# Reading the interface of a minibinder against MsrB

The target is peptide methionine sulfoxide reductase MsrB, an enzyme that repairs oxidized methionine in proteins. The site addressed here is built mostly from loops, with a few residues contributed by strands, and it mixes aromatic, proline, polar and charged side chains.

Target sequence: MTVPRLFLLLALAALAMPASAQTDAELRQRLTPMQYRVTQEDATEPPFRNAYWDHDEDGIYVDVVSGEALFSSKDKYTSGTGWPSFTRPLSPRAIRTVTDRSGGMVRTEVRSRRADSHLGHVFNDGPRPTGKRYCMNSAALRFIPAARLRAEGYARYAPLFE

The starting design is a 74-residue minibinder: SKALNELMAALYYKLQERYGASRGDYLYQGIARRGQFIRPEYARFKKAGASEAAFRDAADRFAAVVEEVKRILQ

Predicted structure:
């Protein structure tokens, strides 16, 4: 006896949960308060009191929400500001930029492309080769060590460290 | 150093308190990237021994530096 098409549609509808309400509930369950405030509410974490401002291991930084790859340790440098800083993203498609006029100023906000997480801001006071400083919140990032890239589904980035 | 990091964090929070989150961060970024404003104040802070009085004095001196940085960032 075949399952009626009505039962199939109800089963699919039951799996298609409301994204906005349960997404917020899922994020609050998975994220620390700081990670939630930064990625979802555009907050800035304290300088020098965050996970990656002085972190120098080889690997990549991924979006804490989606796991999408964002930055490489090869492009990381110490800016003296107290936040992790990068000269470029892993690719131009990894991020998007938004004009930020908050506080009566013009800055360039950086967001992740897939999760649309707030990451931080990009400035034009960076070193060669790009002149760019991607000033990112550690709370928006998760570090994947170079030795773990293949095991964690990031094999396409492993050649950066070989 | 740890003492410099604490001075910079204190500057950050003072700017947030005085100018709000967005403008405070903008001013902090402008100061933090300019060694000509940081090196003299850090040297004075080190000589003072990182006391509460030294933090207060450094914060007051950074307030004067903020007005100069505002002119540069215009």
């Amino acid at each position: 006896m075949t399952v009626p098409r009505l039962f199939l549609l109800l089963a699919l509808a039951a799996l298609a949960m409301p994204a906005s309400a349960q997404t917020d509930a899922e994020l609050r369950q998975r994220l620390t308060p700081m990670q939630y405030r930064v990625t979802q509410e555009d907050a800035t974490e304290p300088p020098f009191r965050n996970a990656y401002w002085d972190h120098d291991e080889d690997g990549i930084y991924v979006d804490v929400v989606s796991g999408e790859a964002l930055f490489s340790s090869k492009d990381k440098y110490t800016s003296g500001t107290g936040w992790p800083s990068f000269t470029r993203p892993l690719s131009p498609r990894a991020i998007r930029t938004v004009t930020d006029r908050s506080g009566g100023m013009v800055r360039t906000e950086v967001r992740s492309r897939r999760a649309d997480s707030h990451l931080g801001h990009v400035f034009n006071d960076g070193p060669r080769p790009t002149g760019k400083r991607y000033c990112m919140n550690s709370a928006a990032l998760r570090f994947i060590p170079a030795a773990r890239l293949r095991a964690e589904g990031y094999a396409r980035y492993a050649p950066l460290f070989e | 150093s740890k003492a410099l990091n604490e001075l910079m964090a204190a500057l950050y929070y003072k700017l947030q308190e005085r100018y709000g989150a967005s403008r405070g961060d903008y001013l902090y970024q402008g100061i933090a990237r300019r060694g000509q404003f940081i090196r003299p104040e850090y040297a004075r802070f080190k000589k003072a021994g990182a006391s509460e009085a030294a933090f207060r004095d450094a914060a007051d001196r950074f307030a004067a530096v903020v007005e100069e940085v505002k002119r540069i960032l215009q």

The binder's first helix lies along the target loop from Pro46 to Arg49. Its second helix reaches target Thr81 and Trp83, the stretch from Ser102 to Arg107, and Phe123, Asp125 and Arg133. All structures and outcomes described here are computed, not measured. Each round makes its replacements on the best design so far and is compared with that design.

## Round 1: p.Ala9Leu/p.Tyr12Trp

The pair p.Ala9Leu/p.Tyr12Trp, in the first helix, is predicted to be advantageous. Binder Ala9 only grazes target Pro47, whereas Leu9 rests against Pro47 and Arg49. Binder Trp12 keeps the tyrosine's contacts with target Pro47 and Trp83 and adds Glu45 and Pro46. Elsewhere, binder Asp25 trades its salt bridge with target Arg107 for a hydrogen bond and contact with Thr44.

Larger nonpolar side chains plausibly cover the prolines better, though this round cannot divide the credit. Both replacements are carried forward.

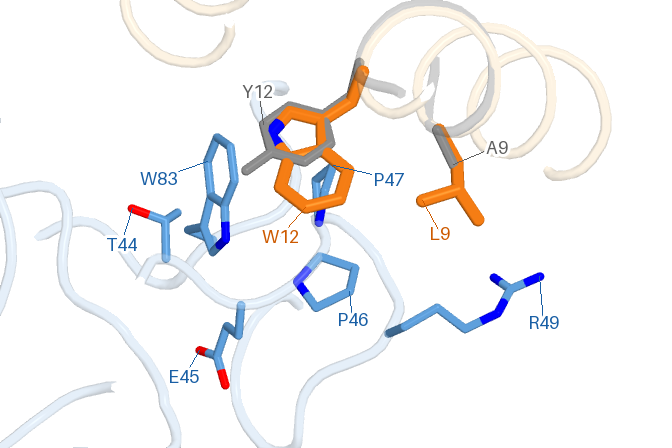
The p.Ala9Leu/p.Tyr12Trp pair, with old side chains in gray, new ones in orange, and target residues including Pro46, Pro47, Arg49 and Trp83 in blue. In every panel, a dashed line is a polar contact in that particular model; the description keeps to bonds found in a majority of the models.

## Round 2: p.Asn5Thr

With p.Asn5Thr, computed binding stays about level. Near the start of the binder's first helix, asparagine and threonine both lie against target Phe48, so either small polar side chain seems adequate beside this ring. The binder keeps Asn5.

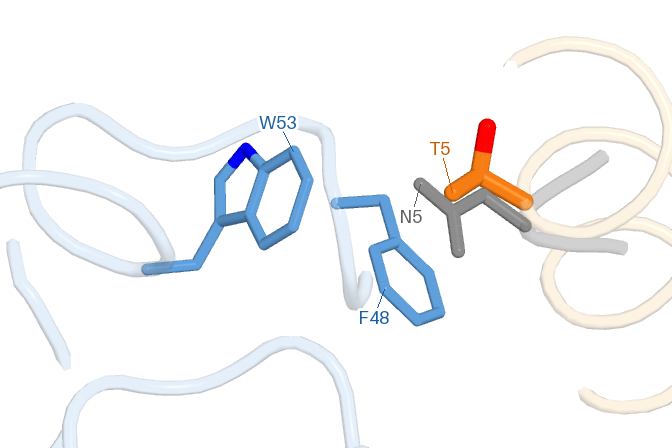
The p.Asn5Thr replacement beside target Phe48 and Trp53.

## Round 3: p.Arg23Lys

In the second helix, p.Arg23Lys is predicted to be tolerated, with no gain. The arginine only brushes target Gly103 and Met105, while the lysine settles against Met105. The positive charge is preserved, and the closer contact apparently adds little. Binder Arg23 stays.

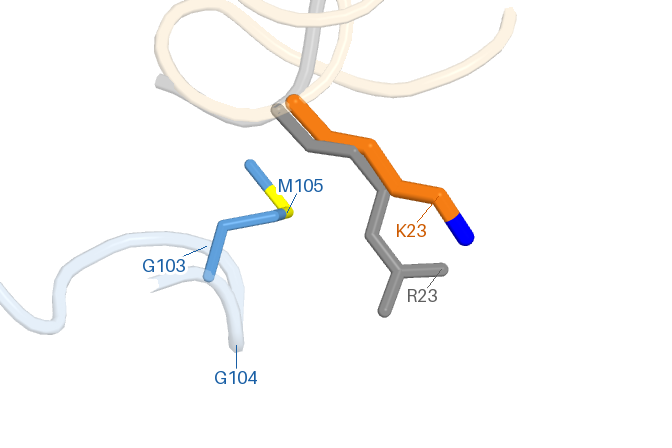
The p.Arg23Lys replacement with target Gly103, Gly104 and Met105.

## Round 4: p.Leu9Thr

The variant carrying p.Leu9Thr ranks alongside the best design so far. Binder Leu9 leans on target Pro47 and Arg49; threonine keeps the Arg49 contact and hydrogen-bonds to the backbone of Pro47. Meanwhile, the salt bridge between binder Glu6 and target Arg49 disappears. The gain and losses may offset one another, and a large nonpolar residue does not appear essential here. Leucine is retained.

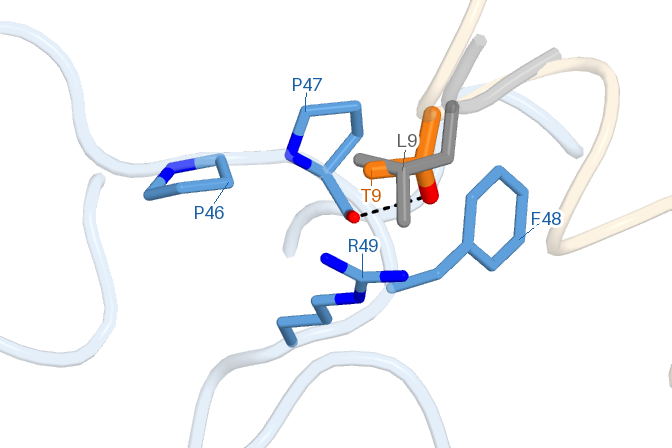
The p.Leu9Thr replacement along target Pro46, Pro47, Phe48 and Arg49.

## Round 5: p.Tyr13Phe

No real change in affinity is expected from p.Tyr13Phe. Either ring on the binder's first helix meets target Pro46, suggesting that the tyrosine hydroxyl contributes little. The design continues with Tyr13.

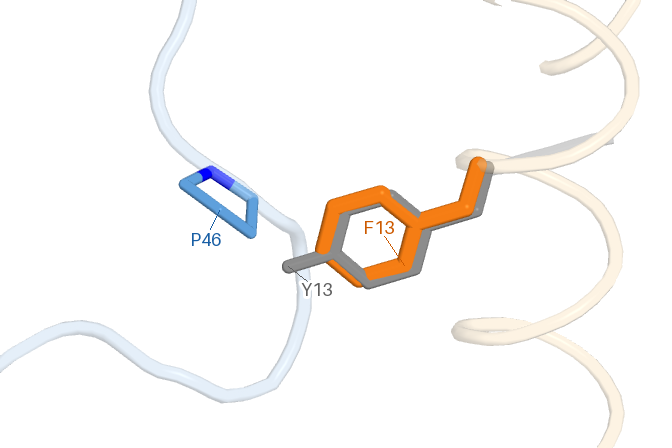
The p.Tyr13Phe replacement next to target Pro46.

## Round 6: p.Trp12Thr

Computed binding goes down with p.Trp12Thr. The binder's tryptophan spreads over target Glu45, Pro46, Pro47 and Trp83, but threonine reaches only Pro47. Binder Tyr28 also loses contact with target Thr81, while binder Ile38 picks up target Gly80.

Because this replacement comes alone, it shows that position 12 matters to the prediction. Aromatic faces generally fit well against proline rings, and a short branched side chain probably leaves much of this surface uncovered. The tryptophan remains.

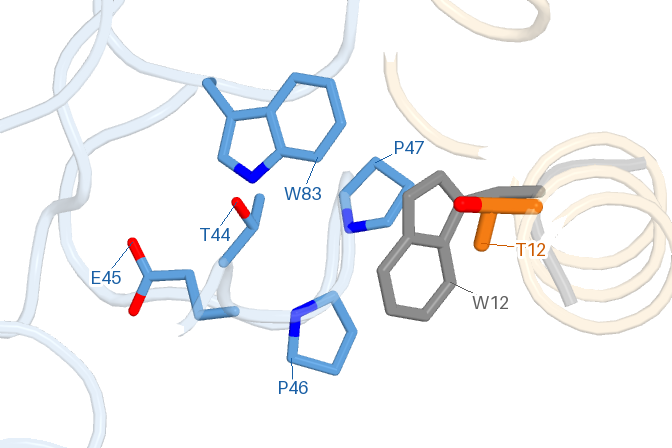
The p.Trp12Thr replacement among target Thr44, Glu45, Pro46, Pro47 and Trp83.

## Round 7: p.Arg33Tyr

By the model, p.Arg33Tyr leaves the design about as likely to bind. From the second helix, binder Arg33 forms a salt bridge with target Asp125, hydrogen-bonds to the backbones of Ser79 and Asp125, and touches Thr81. It also lies against the target's like-charged Arg133. Tyrosine retains only the Asp125 backbone bond and the contacts with Asp125 and Arg133.

Elsewhere, binder Asp25 switches from target Thr44 to Arg107, binder Trp12 gains target Thr44, and binder Tyr28 loses target Thr81. Relief from charge repulsion may compensate for the lost bridge to Asp125. The replacement is not adopted.

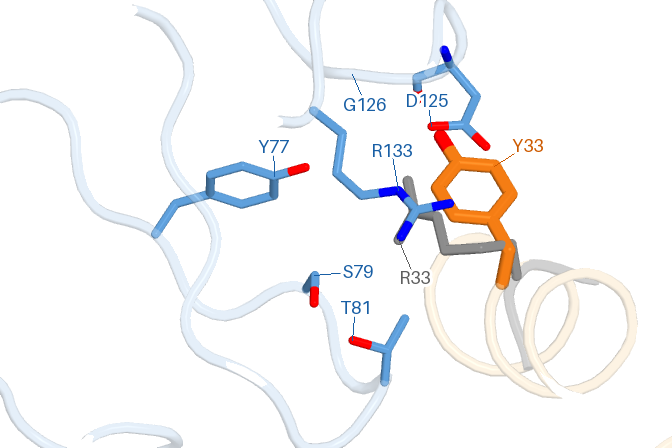
The p.Arg33Tyr replacement with nearby target residues, including Ser79, Thr81, Asp125 and Arg133.

## Round 8: p.Ser22Tyr

The ranking is essentially unchanged by p.Ser22Tyr. Binder Ser22, early in the second helix, touches and hydrogen-bonds to target Ser102. Tyrosine bonds to target Asp100 instead and lies across Asp100, Ser102, Met105 and Arg107.

Binder Asp25 exchanges its hydrogen bond to target Thr44 for the Arg107 salt bridge, binder Gln36 meets target Ser79, and binder Tyr28 leaves target Thr81. A wider footprint, then, need not mean a better design. Serine stays.

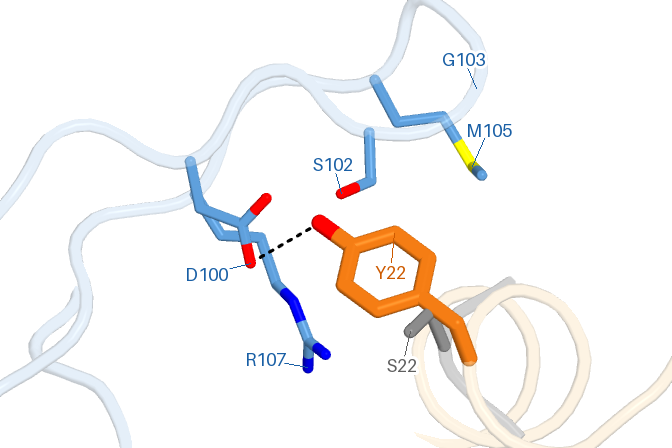
The p.Ser22Tyr replacement facing target Asp100, Ser102, Met105 and Arg107.

## Round 9: p.Ala32Ser

The replacement p.Ala32Ser is predicted to be neutral. Both small side chains sit against target Thr81 from the second helix, and the added hydroxyl makes no new hydrogen bond to the target. The binder keeps Ala32.

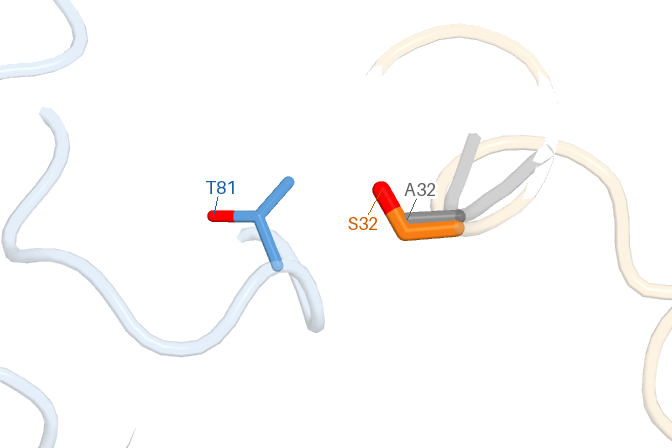
The p.Ala32Ser replacement beside target Thr81.

## Round 10: p.Phe45Leu

With p.Phe45Leu, the design ranks better. Neither residue at this position of the binder's second helix makes lasting contact with the target, so the contacts do not explain the result. An effect on the binder's own fold is possible but untested. Leu45 joins the best design so far.

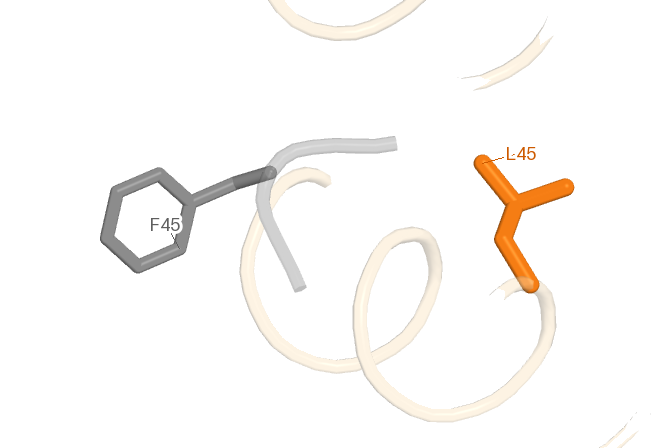
The p.Phe45Leu replacement, with the old binder overlaid on the new pose and no target residue near enough to draw.

## Round 11: p.Arg33Thr

Predicted affinity holds roughly steady under p.Arg33Thr. In the best design so far, binder Arg33 has a salt bridge and a backbone hydrogen bond with target Asp125 and lies against target Arg133. Threonine only skims target Thr81, Asp125 and Arg133. As in round 7, removing an attraction together with a repulsion may leave little net change. Arginine is retained.

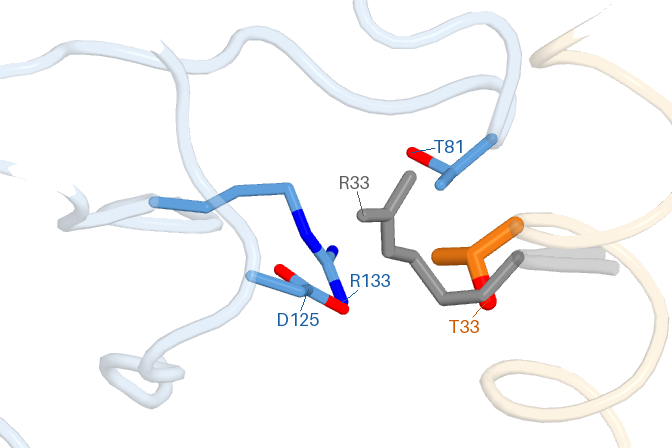
The p.Arg33Thr replacement near target Thr81, Asp125 and Arg133.

## Round 12: p.Ser22Glu

The model treats p.Ser22Glu as tolerated, though no better. Glutamate gives up the serine's hydrogen bond to target Ser102 and makes only glancing contact with Ser102, Met105 and Arg107, without forming a salt bridge. Binder Arg33 also stops resting on target Arg133. The Ser102 bond thus appears dispensable, but with nothing gained, binder Ser22 remains.

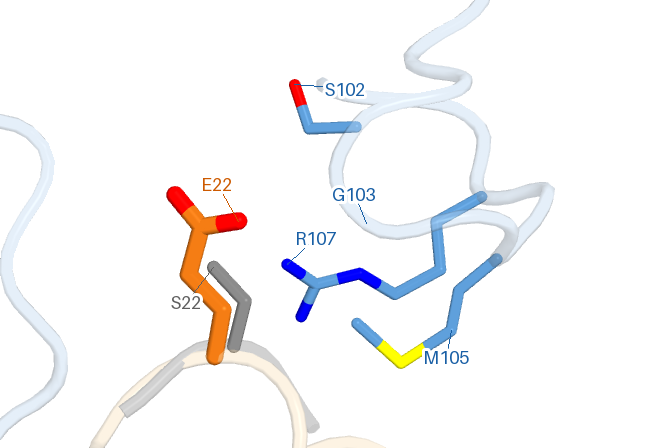
The p.Ser22Glu replacement with target Ser102, Gly103, Met105 and Arg107.

## Round 13: p.Trp12Gln/p.Asp25Leu

Together, p.Trp12Gln/p.Asp25Leu are predicted to be severely damaging. Binder Gln12 retains target Pro47 but loses Glu45, Pro46 and Trp83, and its neighbor Tyr13 also comes away from target Pro46. On the second helix, binder Leu25 touches target Thr44 and Trp83 but cannot make the aspartate's hydrogen bond to Thr44. Binder Gln29 gains contact with target Trp83.

Round 6 makes the missing tryptophan a likely contributor, although the leucine's share cannot be separated. Neither replacement is kept.

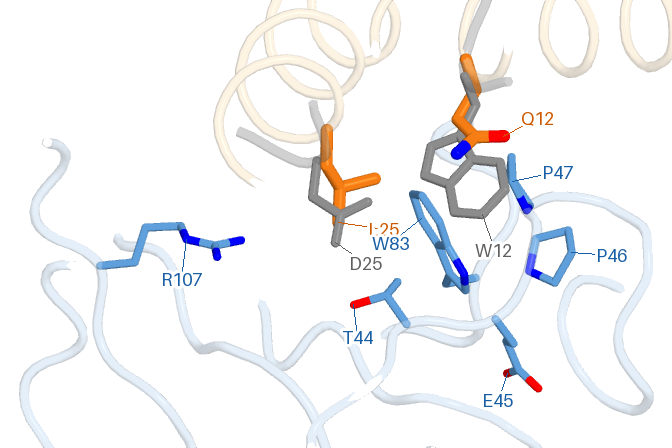
The p.Trp12Gln/p.Asp25Leu pair with target Thr44 through Pro47, Trp83 and Arg107.

## Round 14: p.Pro40Glu

Computed binding goes up sharply with p.Pro40Glu. Binder Pro40 has no persistent contact with the target, and glutamate only just reaches target Thr78. Earlier in the same helix, binder Gln29 gains contact with target Trp83, and binder Arg33 regains its hydrogen bond to the backbone of target Ser79.

These modest changes hardly account for so large an effect. Proline lacks the backbone amide hydrogen that helices use for bonding, so removing it may let the second helix sit more favorably. Glu40 is carried forward.

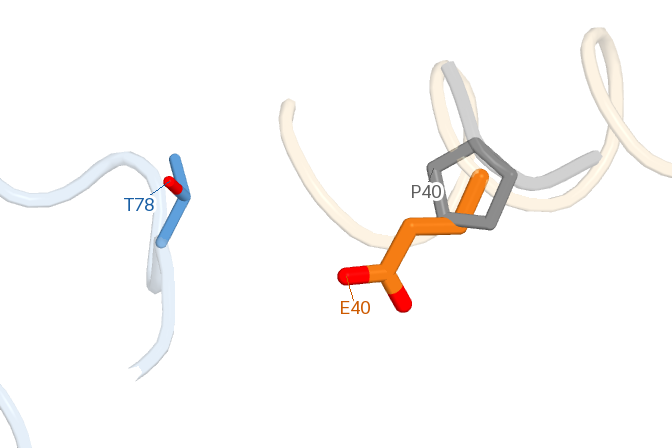
The p.Pro40Glu replacement near target Thr78.

## Round 15: p.Gln16Val/p.Tyr26Ser

The combination p.Gln16Val/p.Tyr26Ser ranks about even with the best design so far. Binder position 16, in the first helix, has no stable target contact with either residue. In the second helix, binder Tyr26 covers target Met105 and Arg107, whereas serine meets only Met105. Binder Gln29 also loses target Trp83. The ring seems not to be essential, unless the valine masks its loss. Both replacements are set aside.

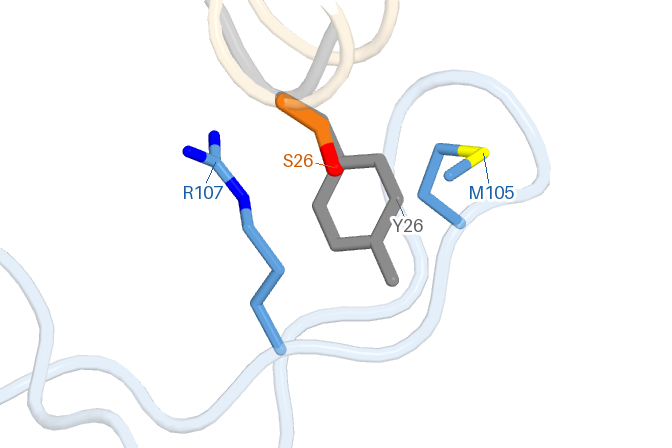
The p.Tyr26Ser replacement beside target Met105 and Arg107.

## Round 16: p.Asp25Tyr

Affinity is expected to remain similar after p.Asp25Tyr. In the best design so far, binder Asp25 now forms a salt bridge with target Arg107. Tyrosine instead nestles among target Thr44, Trp83, Arg107 and Phe123. Binder Met8 gains target Phe48, while binder Trp12 and Gln29 lose target Glu45 and Trp83, respectively. Broader surface contact may roughly repay the lost charge pair. Aspartate stays.

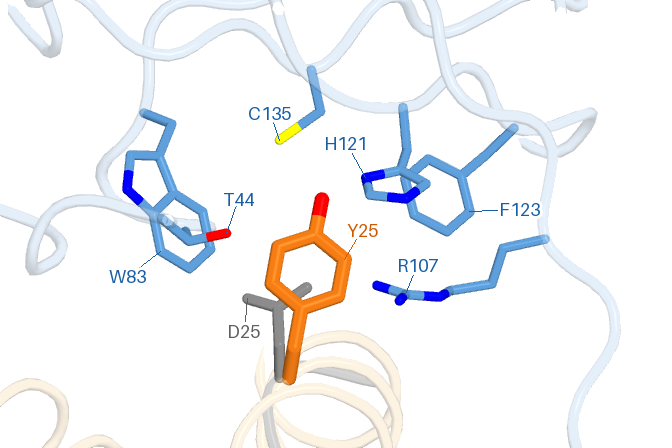
The p.Asp25Tyr replacement among target residues including Thr44, Trp83, Arg107 and Phe123.

## Round 17: p.Tyr26Phe

A design with p.Tyr26Phe is about equally likely to bind, by the model. Phenylalanine preserves the tyrosine's contacts with target Met105 and Arg107, so the hydroxyl appears unimportant, in keeping with the tolerance seen in round 15. The binder retains Tyr26.

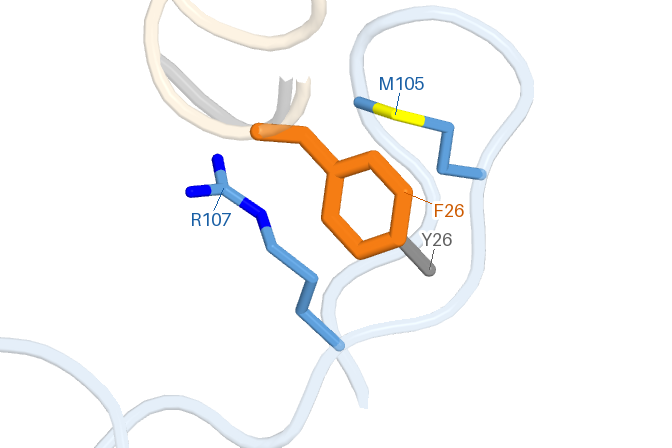
The p.Tyr26Phe replacement against target Met105 and Arg107.

## Round 18: p.Asn5Arg/p.Tyr13Glu

Computed binding hardly moves with p.Asn5Arg/p.Tyr13Glu. Binder Arg5 keeps the asparagine's contact with target Phe48 and extends to Trp53, and binder Met8 also meets Phe48. Binder Glu13, however, loses the tyrosine's contact with target Pro46. These first-helix changes may cancel, or each may matter little. Neither is adopted.

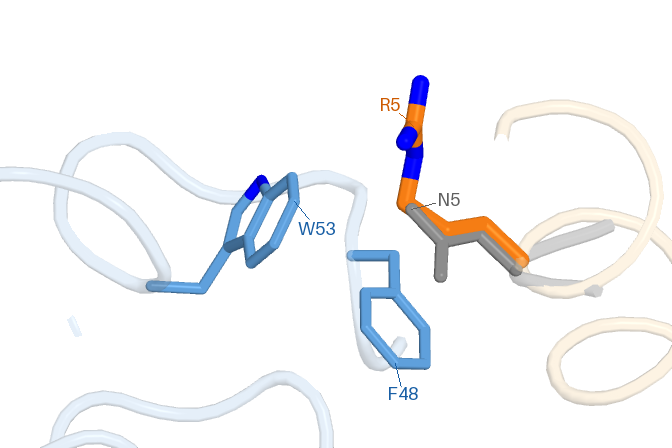
The p.Asn5Arg replacement with target Phe48 and Trp53.

## The resulting design and what MsrB favors

The best design overall comes from round 14 and carries p.Ala9Leu/p.Tyr12Trp/p.Pro40Glu/p.Phe45Leu. It ranks far better than the start, and its interface is predicted with confidence.

Final sequence: SKALNELMLALWYKLQERYGASRGDYLYQGIARRGQFIREEYARLKKAGASEAAFRDAADRFAAVVEEVKRILQ

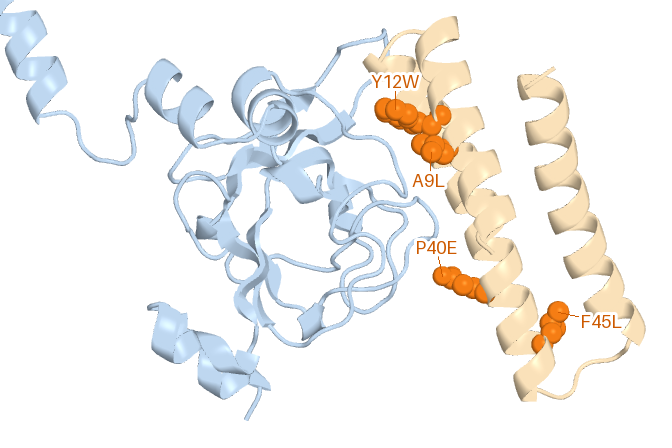
The whole final complex, with the target in pale blue, the binder in pale orange, and side chains that differ from the start as orange spheres.

At the interface, the predictions most clearly favor a broad aromatic side chain at binder position 12, where tryptophan covers target Glu45, Pro46, Pro47 and Trp83. Nearby, position 9 accepts leucine or threonine. On the second helix, binder Tyr28 contacts target Pro47, Thr81 and Trp83, and binder Gln29 touches target Trp83 and Phe123 while hydrogen-bonding to Arg133. An aromatic and a polar amide look well suited there, although neither position is varied.

Other contact positions appear permissive. Binder position 25 accepts a charge partner for target Arg107 or an aromatic ring, and position 32 accepts either small residue tried. Positions 5, 13, 22, 23, 26 and 33 all absorb changes without improving, even when contacts are added.

Outside the main contact surface, the predictions favor glutamate over proline at binder position 40 and leucine over phenylalanine at 45, perhaps because they support the second helix. They argue against a proline at that point in the helix, and against a smaller polar residue in place of the tryptophan that covers the target's prolines and Trp83.